# Substitutions in a nanobody against a bacterial MbtH domain

A tryptophan in a loop just past a helix is the landmark of this site on the target, a bacterial MbtH domain-containing protein. The binder is a 117-residue nanobody. All structures and binding outcomes below are computed predictions rather than experimental measurements.

Target sequence: MSWGDETTVFDVVINHEEQYSIWPSYKPIPEGWRAVGRQGPKAECLAYIDEVWTDMRPLSLRRAMEAREAGGDAPAAQ

Starting nanobody: QVQLAESGGGLVQPGGSLRLSCSASGGIFIFFRGGWYRQAPGKQRELVASIVGLPIELTNYADSVKGRFTISRDNVEKRVYLEMNNLKPEDTAVYYCNARAGRDDYWGQGTQVTVSS

Predicted starting complex, target first:
């Protein structure tokens, strides 16, 4: 058991690409990540992530695809 | 549609080693919550190893494989590996790669590992 999962409190953390993870609450959160305000046992944190993170594409990719769709309907070109 | 594929199984003598690989195809896919399960004939499928997180990672192992098996991930190639060392006859099973994203659960078709003299 790598992180003492059964007794460890985890933070749900997020990065600037809106990707989620969990992190042991007793350790400093790594640079590039911030707590979302949800803590608890590993299973509860993962269940939260399953509920809220339904599009796992990085934000930058989602923005690029949205920009392509908005610009890709050129009149008469398609 | 995302598809998972395992490779690297085979026949090996006790004490030997194998490295299993799992890859995803068919779309954009990220191994946030990945794992290896195994199923011996007549038994229930059981968790062998799991890896959770992006890019920071947490691993967990079944007690029966701790110290012998290592799960890892290659973020560039979008692959998950299971390095199996000091293999024993009781490790004989079909090994399945699993990944979970939200409510969607993805499974490979499995690869046979047989440990026999």
């Amino acid at each position: 058991m790598s992180w003492g999962d059964e007794t460890t409190v985890f933070d749900v953390v997020i990065n600037h690409e809106e990707q989620y993870s969990i992190w042991p609450s007793y350790k400093p959160i790594p640079e590039g990540w911030r707590a979302v305000g949800r803590q608890g046992p590993k299973a509860e944190c993962l269940a939260y992530i399953d509920e809220v993170w339904t599009d796992m594409r990085p934000l930058s990719l989602r923005r690029a695809m949205e920009a392509r769709e908005a610009g890709g309907d050129a009149p008469a070109a398609q | 549609q995302v598809q998972l594929a395992e490779s690297g199984g085979g026949l090996v003598q006790p004490g030997g080693s194998l490295r299993l690989s799992c890859s995803a195809s068919g779309g954009i896919f990220i191994f946030f919550r990945g794992g290896w399960y195994r199923q011996a004939p007549g038994k229930q499928r059981e968790l062998v190893a799991s890896i959770v997180g992006l890019p920071i990672e947490l691993t967990n192992y079944a007690d029966s494989v701790k110290g012998r098996f290592t799960i890892s991930r290659d973020n560039v190639e979008k692959r998950v590996y299971l390095e199996m060392n000091n293999l024993k006859p009781e490790d004989t099973a079909v090994y399945y790669c699993n990944a979970r994203a939200g409510r969607d659960d993805y499974w490979g078709q499995g690869t046979q590992v047989t440990v026999s003299s």

Numbering runs sequentially along each chain, not by an antibody scheme. Every substitution is in the binder, and each variant is built on and compared with the running best.

## R33K + R100T + G102S

This variant changes R33 in CDR1 and R100 and G102 in CDR3. The starting nanobody has no reliable placement on the target, so these residues have no known contacts. The combination is expected to hurt. Its placement is also uncertain, leaving no structural explanation.

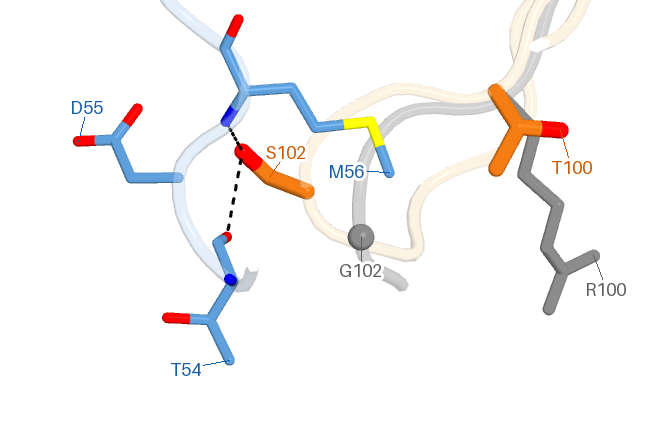
G102S and R100T near target T54, D55 and M56, with the old binder overlaid on the new pose, old side chains gray, new ones orange and target residues blue. Only one of the repeated predictions is pictured each time, with dashes for its possible hydrogen bonds; the discussion ignores those that don't recur across predictions.

## L54G + R100K + D104T

L54 in CDR2 loses its side chain, while CDR3 swaps one base for another and gives up an acid. None has an established partner. Predicted binding stays about the same, and the nanobody still finds no convincing pose.

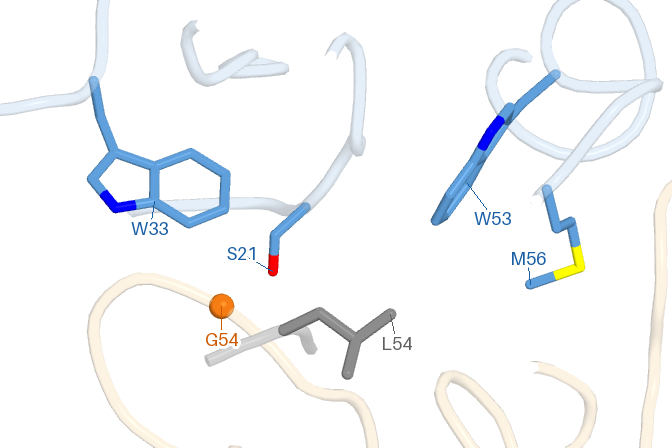
L54G with target S21, W33, W53 and M56.

## G53L

G53 in CDR2, also without known contacts, becomes leucine. This is predicted to destabilize the complex. The loop may need glycine's flexibility, but no dependable pose is available to check that.

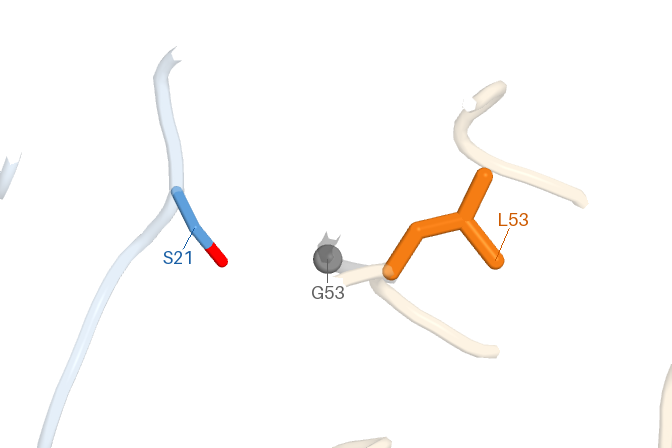
G53L with target S21.

## I28D + F32R + L54V

Two hydrophobic CDR1 residues become charged and L54 is shortened, all without a trustworthy picture of what they touch. The set is expected to hurt. Docking remains unresolved, so the cause is unclear.

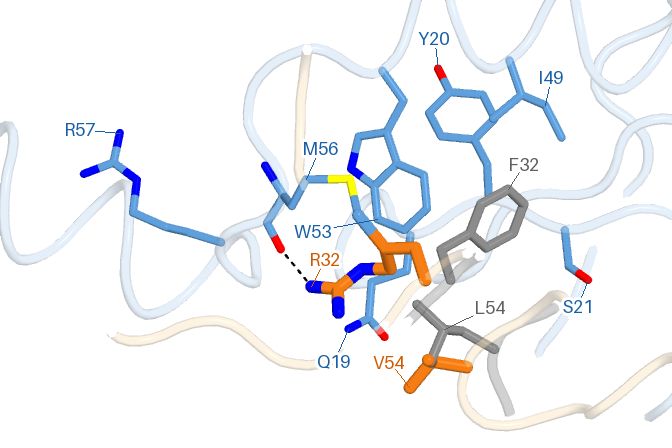
F32R and L54V among target Q19, Y20, S21, I49, W53, M56 and R57.

## G53H + L54I + T59Y

All three positions lie in CDR2 and have no assigned contacts. Together the substitutions are predicted to destabilize the complex, again with no firm pose. Both replacements of binder G53 appear in poorer variants, a modest argument for glycine.

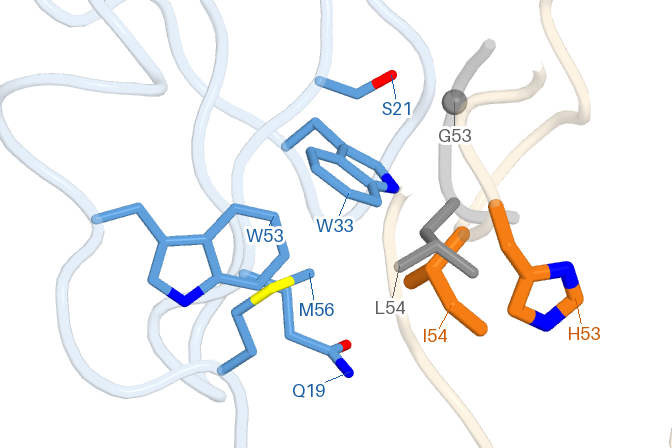
L54I and G53H near target Q19, S21, W33, W53 and M56.

## P55L

P55 in CDR2, with no known partner, gives way to leucine. This is predicted to stabilize the complex greatly, and the variant becomes the running best.

A credible pose now appears. Binder L55 lies against target W23, P30 and W33 and makes a backbone hydrogen bond to target S21. Leucine offers a flexible hydrophobic side chain to those rings, and it also restores the backbone NH that proline lacks. Either could help CDR2 settle beside the target's strand.

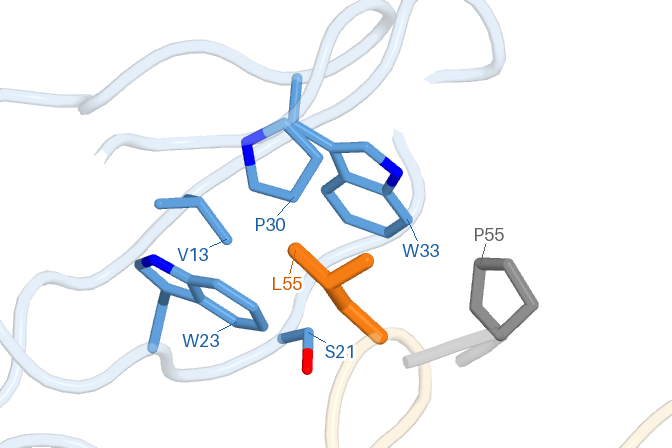
P55L with target V13, S21, W23, P30 and W33.

## F32V + L54Y + R103K

Binder F32 rests on target S21, L46, I49 and W53. Binder L54 contacts target Q19 and W33, with a backbone hydrogen bond to S21, while binder R103 only grazes target D50 and E51.

The variant is expected to hurt badly, and the defined pose disappears. Valine may underfill the ring's space, or tyrosine may crowd the strand, but the effects cannot be separated.

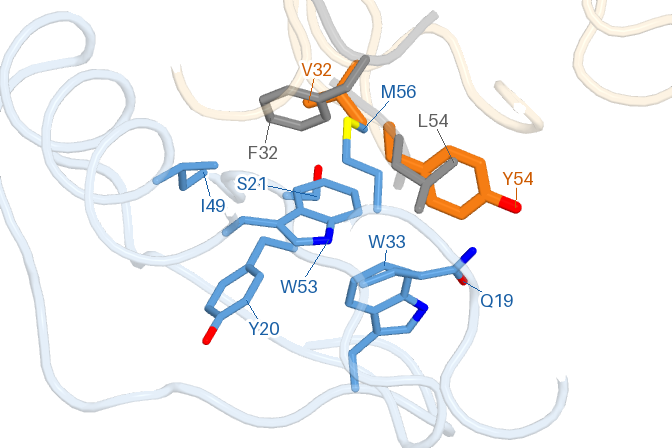
F32V and L54Y among target Q19, Y20, S21, W33, I49, W53 and M56.

## I56M

Binder I56 in CDR2 sits against target I22, W23 and P24. Methionine leaves predicted binding essentially unchanged, so isoleucine stays. The new side chain keeps target W23 and P24 but loses I22, suggesting some tolerance for hydrophobic shape here.

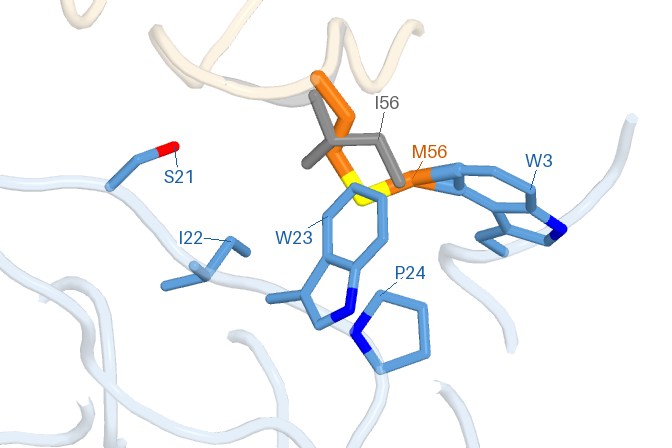
I56M with target W3, S21, I22, W23 and P24.

## G102T

Binder G102 in CDR3 just brushes target D50, W53 and M56. Threonine is expected to make little difference and is not kept. It does reach target T54, but that added contact apparently brings no net benefit.

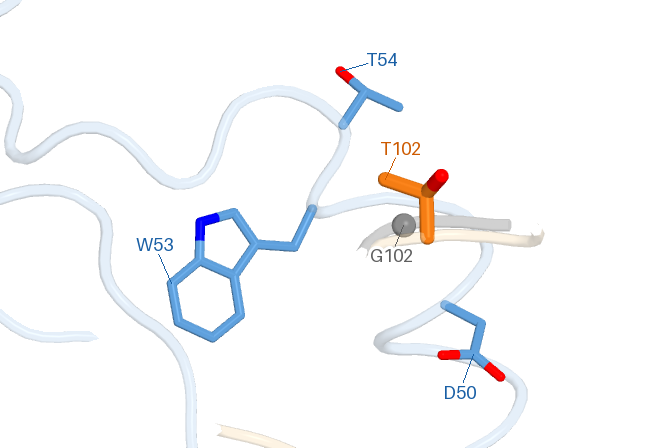
G102T with target D50, W53 and T54.

## F32G + L55K + G102V

This variant removes the binder F32 ring from target S21, L46, I49 and W53, puts a charge where binder L55 meets target W23, P30 and W33, and enlarges the marginal G102.

A large destabilization of the complex is predicted, and no reliable pose survives. Disrupting two hydrophobic anchors at once is a plausible cause, though neither is tested alone.

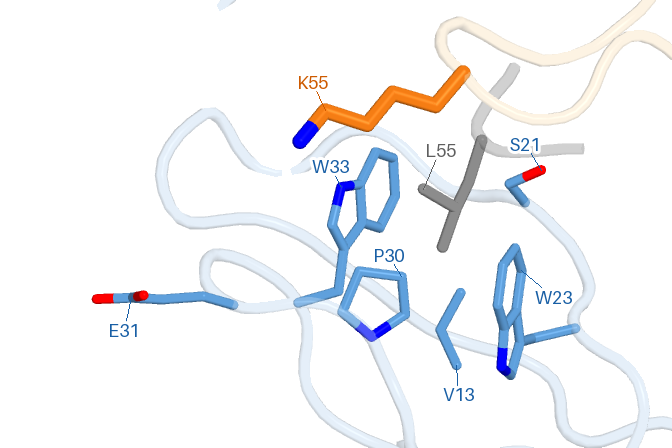
L55K with target V13, S21, W23, P30, E31 and W33.

## I28W + L58W + A101F

Each CDR receives an aromatic residue. Beforehand, binder I28 has no consistent partner, binder L58 touches target F10 and K42, and binder A101 skims target M56. The combination is expected to help, and all three substitutions enter the running best.

Binder W28 now covers target M56, R57 and L61, and binder F101 lies along target W53, T54, D55 and M56. Binder W58 adds target I22, and binder F29 joins in on target M56. Meanwhile binder F32 and L54 lose their links to target S21, and binder I56 loses target I22. Broader burial of the loop around target M56 probably outweighs these losses.

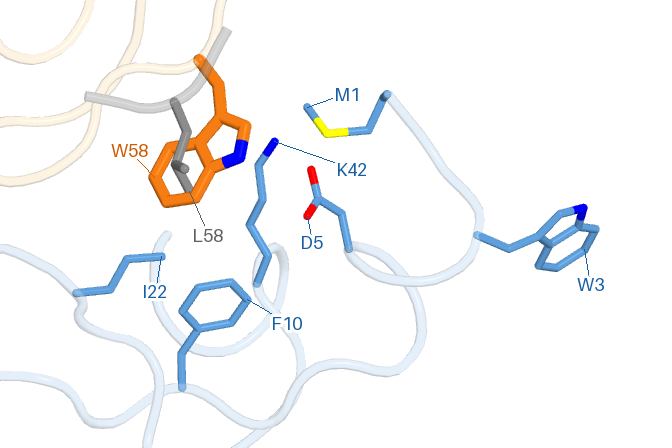
L58W with target M1, W3, D5, F10, I22 and K42.

## L54I + F101L + G102D

Binder L54 contacts target Q19 and W33, binder F101 spans target W53 through M56, and binder G102 is only just in reach of target D50. Changing them is predicted to destabilize the complex.

Binder I54 trades target Q19 for W53, and binder L101 keeps only target M56. Binder D102 touches target T54 and hydrogen bonds to the target M56 backbone, but sits close to the like charge of target D55. Repulsion and reduced ring coverage could both contribute.

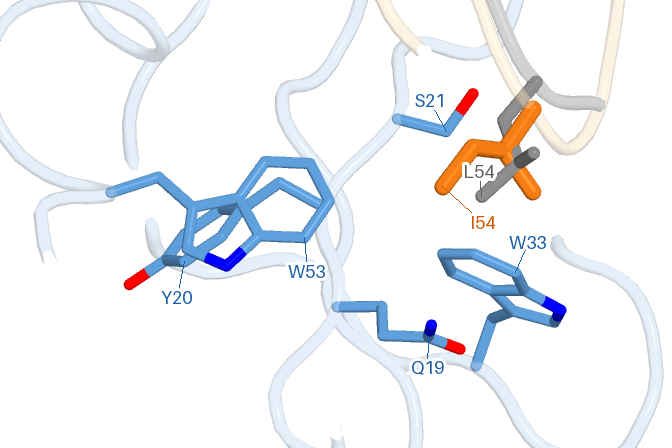
L54I with target Q19, Y20, S21, W33 and W53.

## W28I + F29S + F101A

Binder W28, F29 and F101 all converge on target M56, with W28 extending to target R57 and L61 and F101 to target W53, T54 and D55. Replacing them with smaller residues is expected to hurt severely.

Binder I28 has no lasting contact, and binder A101 holds only target M56. Binder S29 touches target P58 and hydrogen bonds to Q19, which seems poor compensation. The result supports the value of the aromatic cluster as a group.

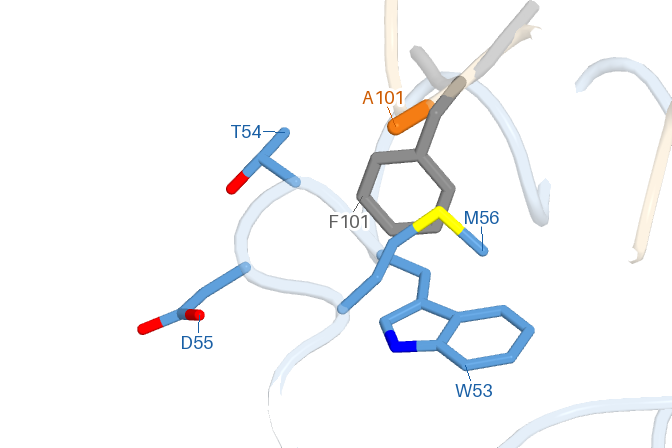
F101A with target W53, T54, D55 and M56.

## F29Q + I30L + I56G

Binder F29 leans on target M56, binder I30 on target W53 and M56, and binder I56 on target W23 and P24. The model predicts that this set destabilizes the complex.

Binder Q29 and G56 make only glancing contacts, and binder L30 has no stable partner. Binder L54 regains its backbone hydrogen bond to target S21, but thinner hydrophobic packing in both loops likely costs more.

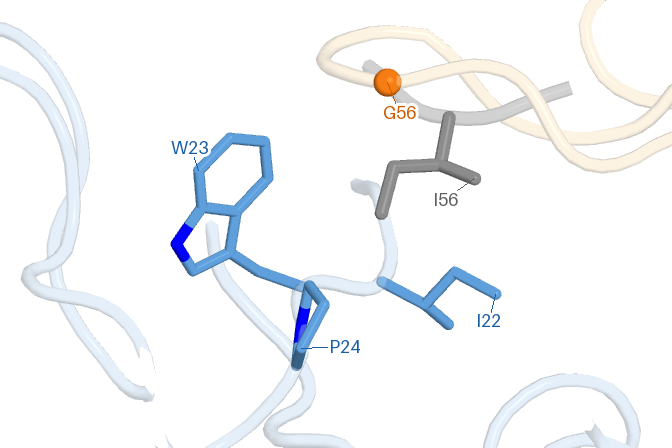
I56G with target I22, W23 and P24.

## F29D + F32I + V52T

Binder F29 touches target M56, binder F32 meets target L46, I49 and W53, and binder V52 in CDR2 also contacts target L46. These substitutions are expected to hurt a great deal.

The pose shifts. Binder D29 and T52 make no sustained contact, and binder I32 leaves the target helix, touching W53 and M56. Binder W28 loses target M56, while binder I30 and F101 lose target W53. Smaller or more polar side chains probably fail to hold the nanobody against these hydrophobic surfaces.

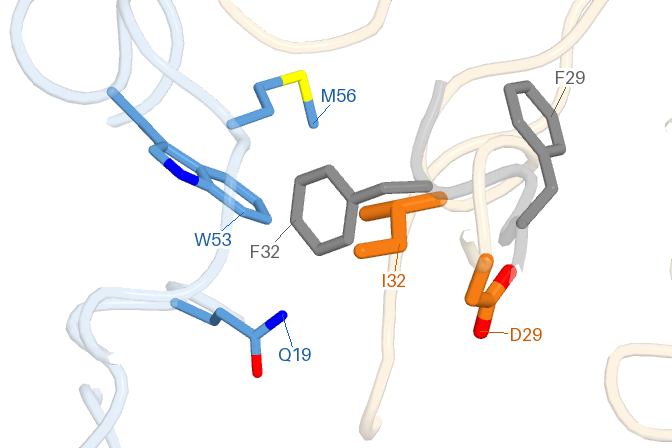
F32I and F29D near target Q19, W53 and M56, with the old binder overlaid on the new pose.

## R33K + W58L + Y106W

Binder R33 forms a salt bridge with target D50, binder W58 contacts target F10, I22 and K42, and binder Y106 in CDR3 has no regular partner. The variant is predicted to stabilize the complex and becomes the running best.

Binder K33 keeps the salt bridge, and binder L58 keeps the same partners as tryptophan, so the larger ring looks dispensable. Binder W106 reaches target M56. Elsewhere, binder W28 gains target P58, binder I56 recovers target I22, and binder L54 again makes its backbone hydrogen bond to target S21. Extra cover on target M56 and a better seated CDR2 are both reasonable explanations.

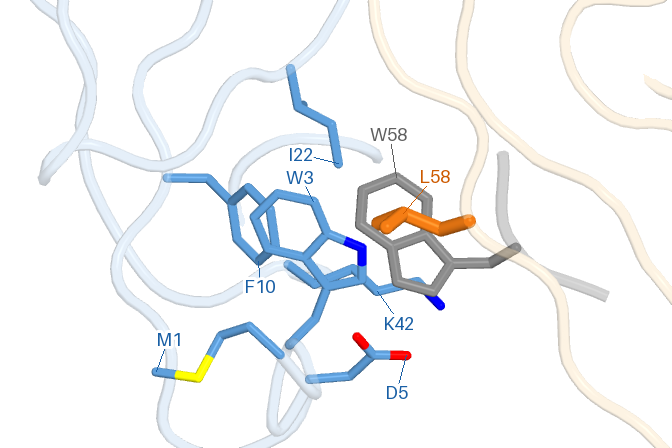
W58L with target M1, W3, D5, F10, I22 and K42.

## W28T + I30S + K33R

Binder W28 stretches over target M56, R57, P58 and L61, binder I30 contacts target W53, and binder K33 pairs with target D50. This set is predicted to destabilize the complex substantially.

Binder T28 retains only target R57, and binder S30 hardly reaches target M56. Binder R33 preserves the salt bridge and adds target L46, so the lost hydrophobic bulk in CDR1 is the likelier cause.

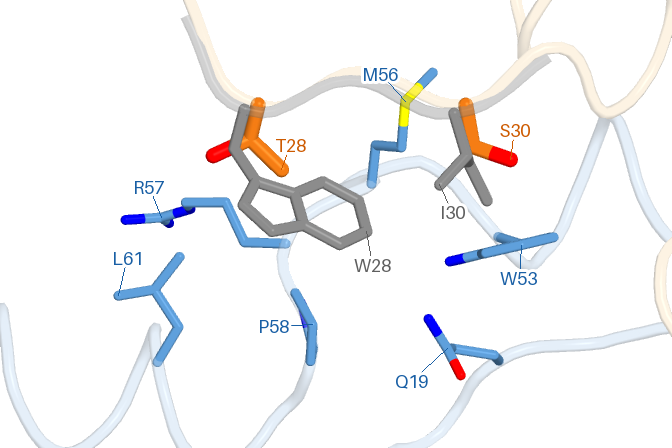
W28T and I30S among target Q19, W53, M56, R57, P58 and L61.

## The resulting design

The best design overall carries I28W + R33K + P55L + A101F + Y106W, with position 58 back at leucine. Its predicted binding is far better than the start's, although the modelled interface is only moderately certain.

Final nanobody: QVQLAESGGGLVQPGGSLRLSCSASGGWFIFFKGGWYRQAPGKQRELVASIVGLLIELTNYADSVKGRFTISRDNVEKRVYLEMNNLKPEDTAVYYCNARFGRDDWWGQGTQVTVSS

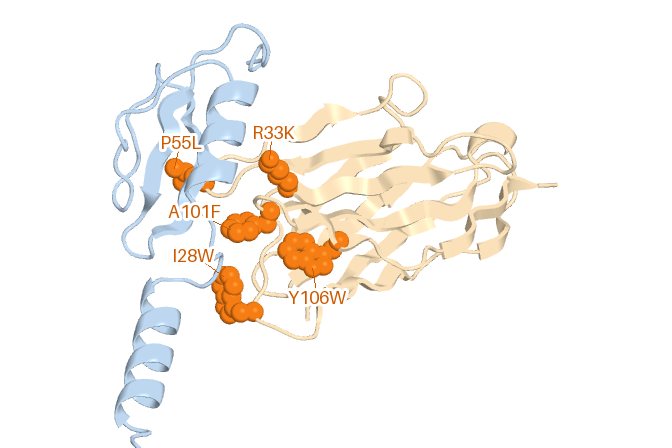
The whole final complex, with the target pale blue, the binder pale orange and side chains that differ from the start as orange spheres.

## What this target wants

The predictions favor a mostly hydrophobic interface. In CDR2, binder L55 has the clearest individual support, covering target W23, P30 and W33 and sharing backbone hydrogen bonding to target S21 with binder L54. Binder position 56 accepts isoleucine or methionine against target W23 and P24, and leucine is enough at binder position 58 for target F10, I22 and K42.

Around target W53 and M56, the models prefer large aromatics at binder positions 28, 29, 101 and 106, supported by binder I30. The target helix is best matched by binder F32 and V52 on its hydrophobic face and a positive charge at binder position 33 opposite target D50. Most of these preferences rest on combined substitutions.

The predictions argue against proline or lysine at binder position 55, replacing binder G53 or F32, and putting small or polar residues in place of the hydrophobic ones in CDR1. An acid at binder position 102, beside target D55, also looks unfavorable.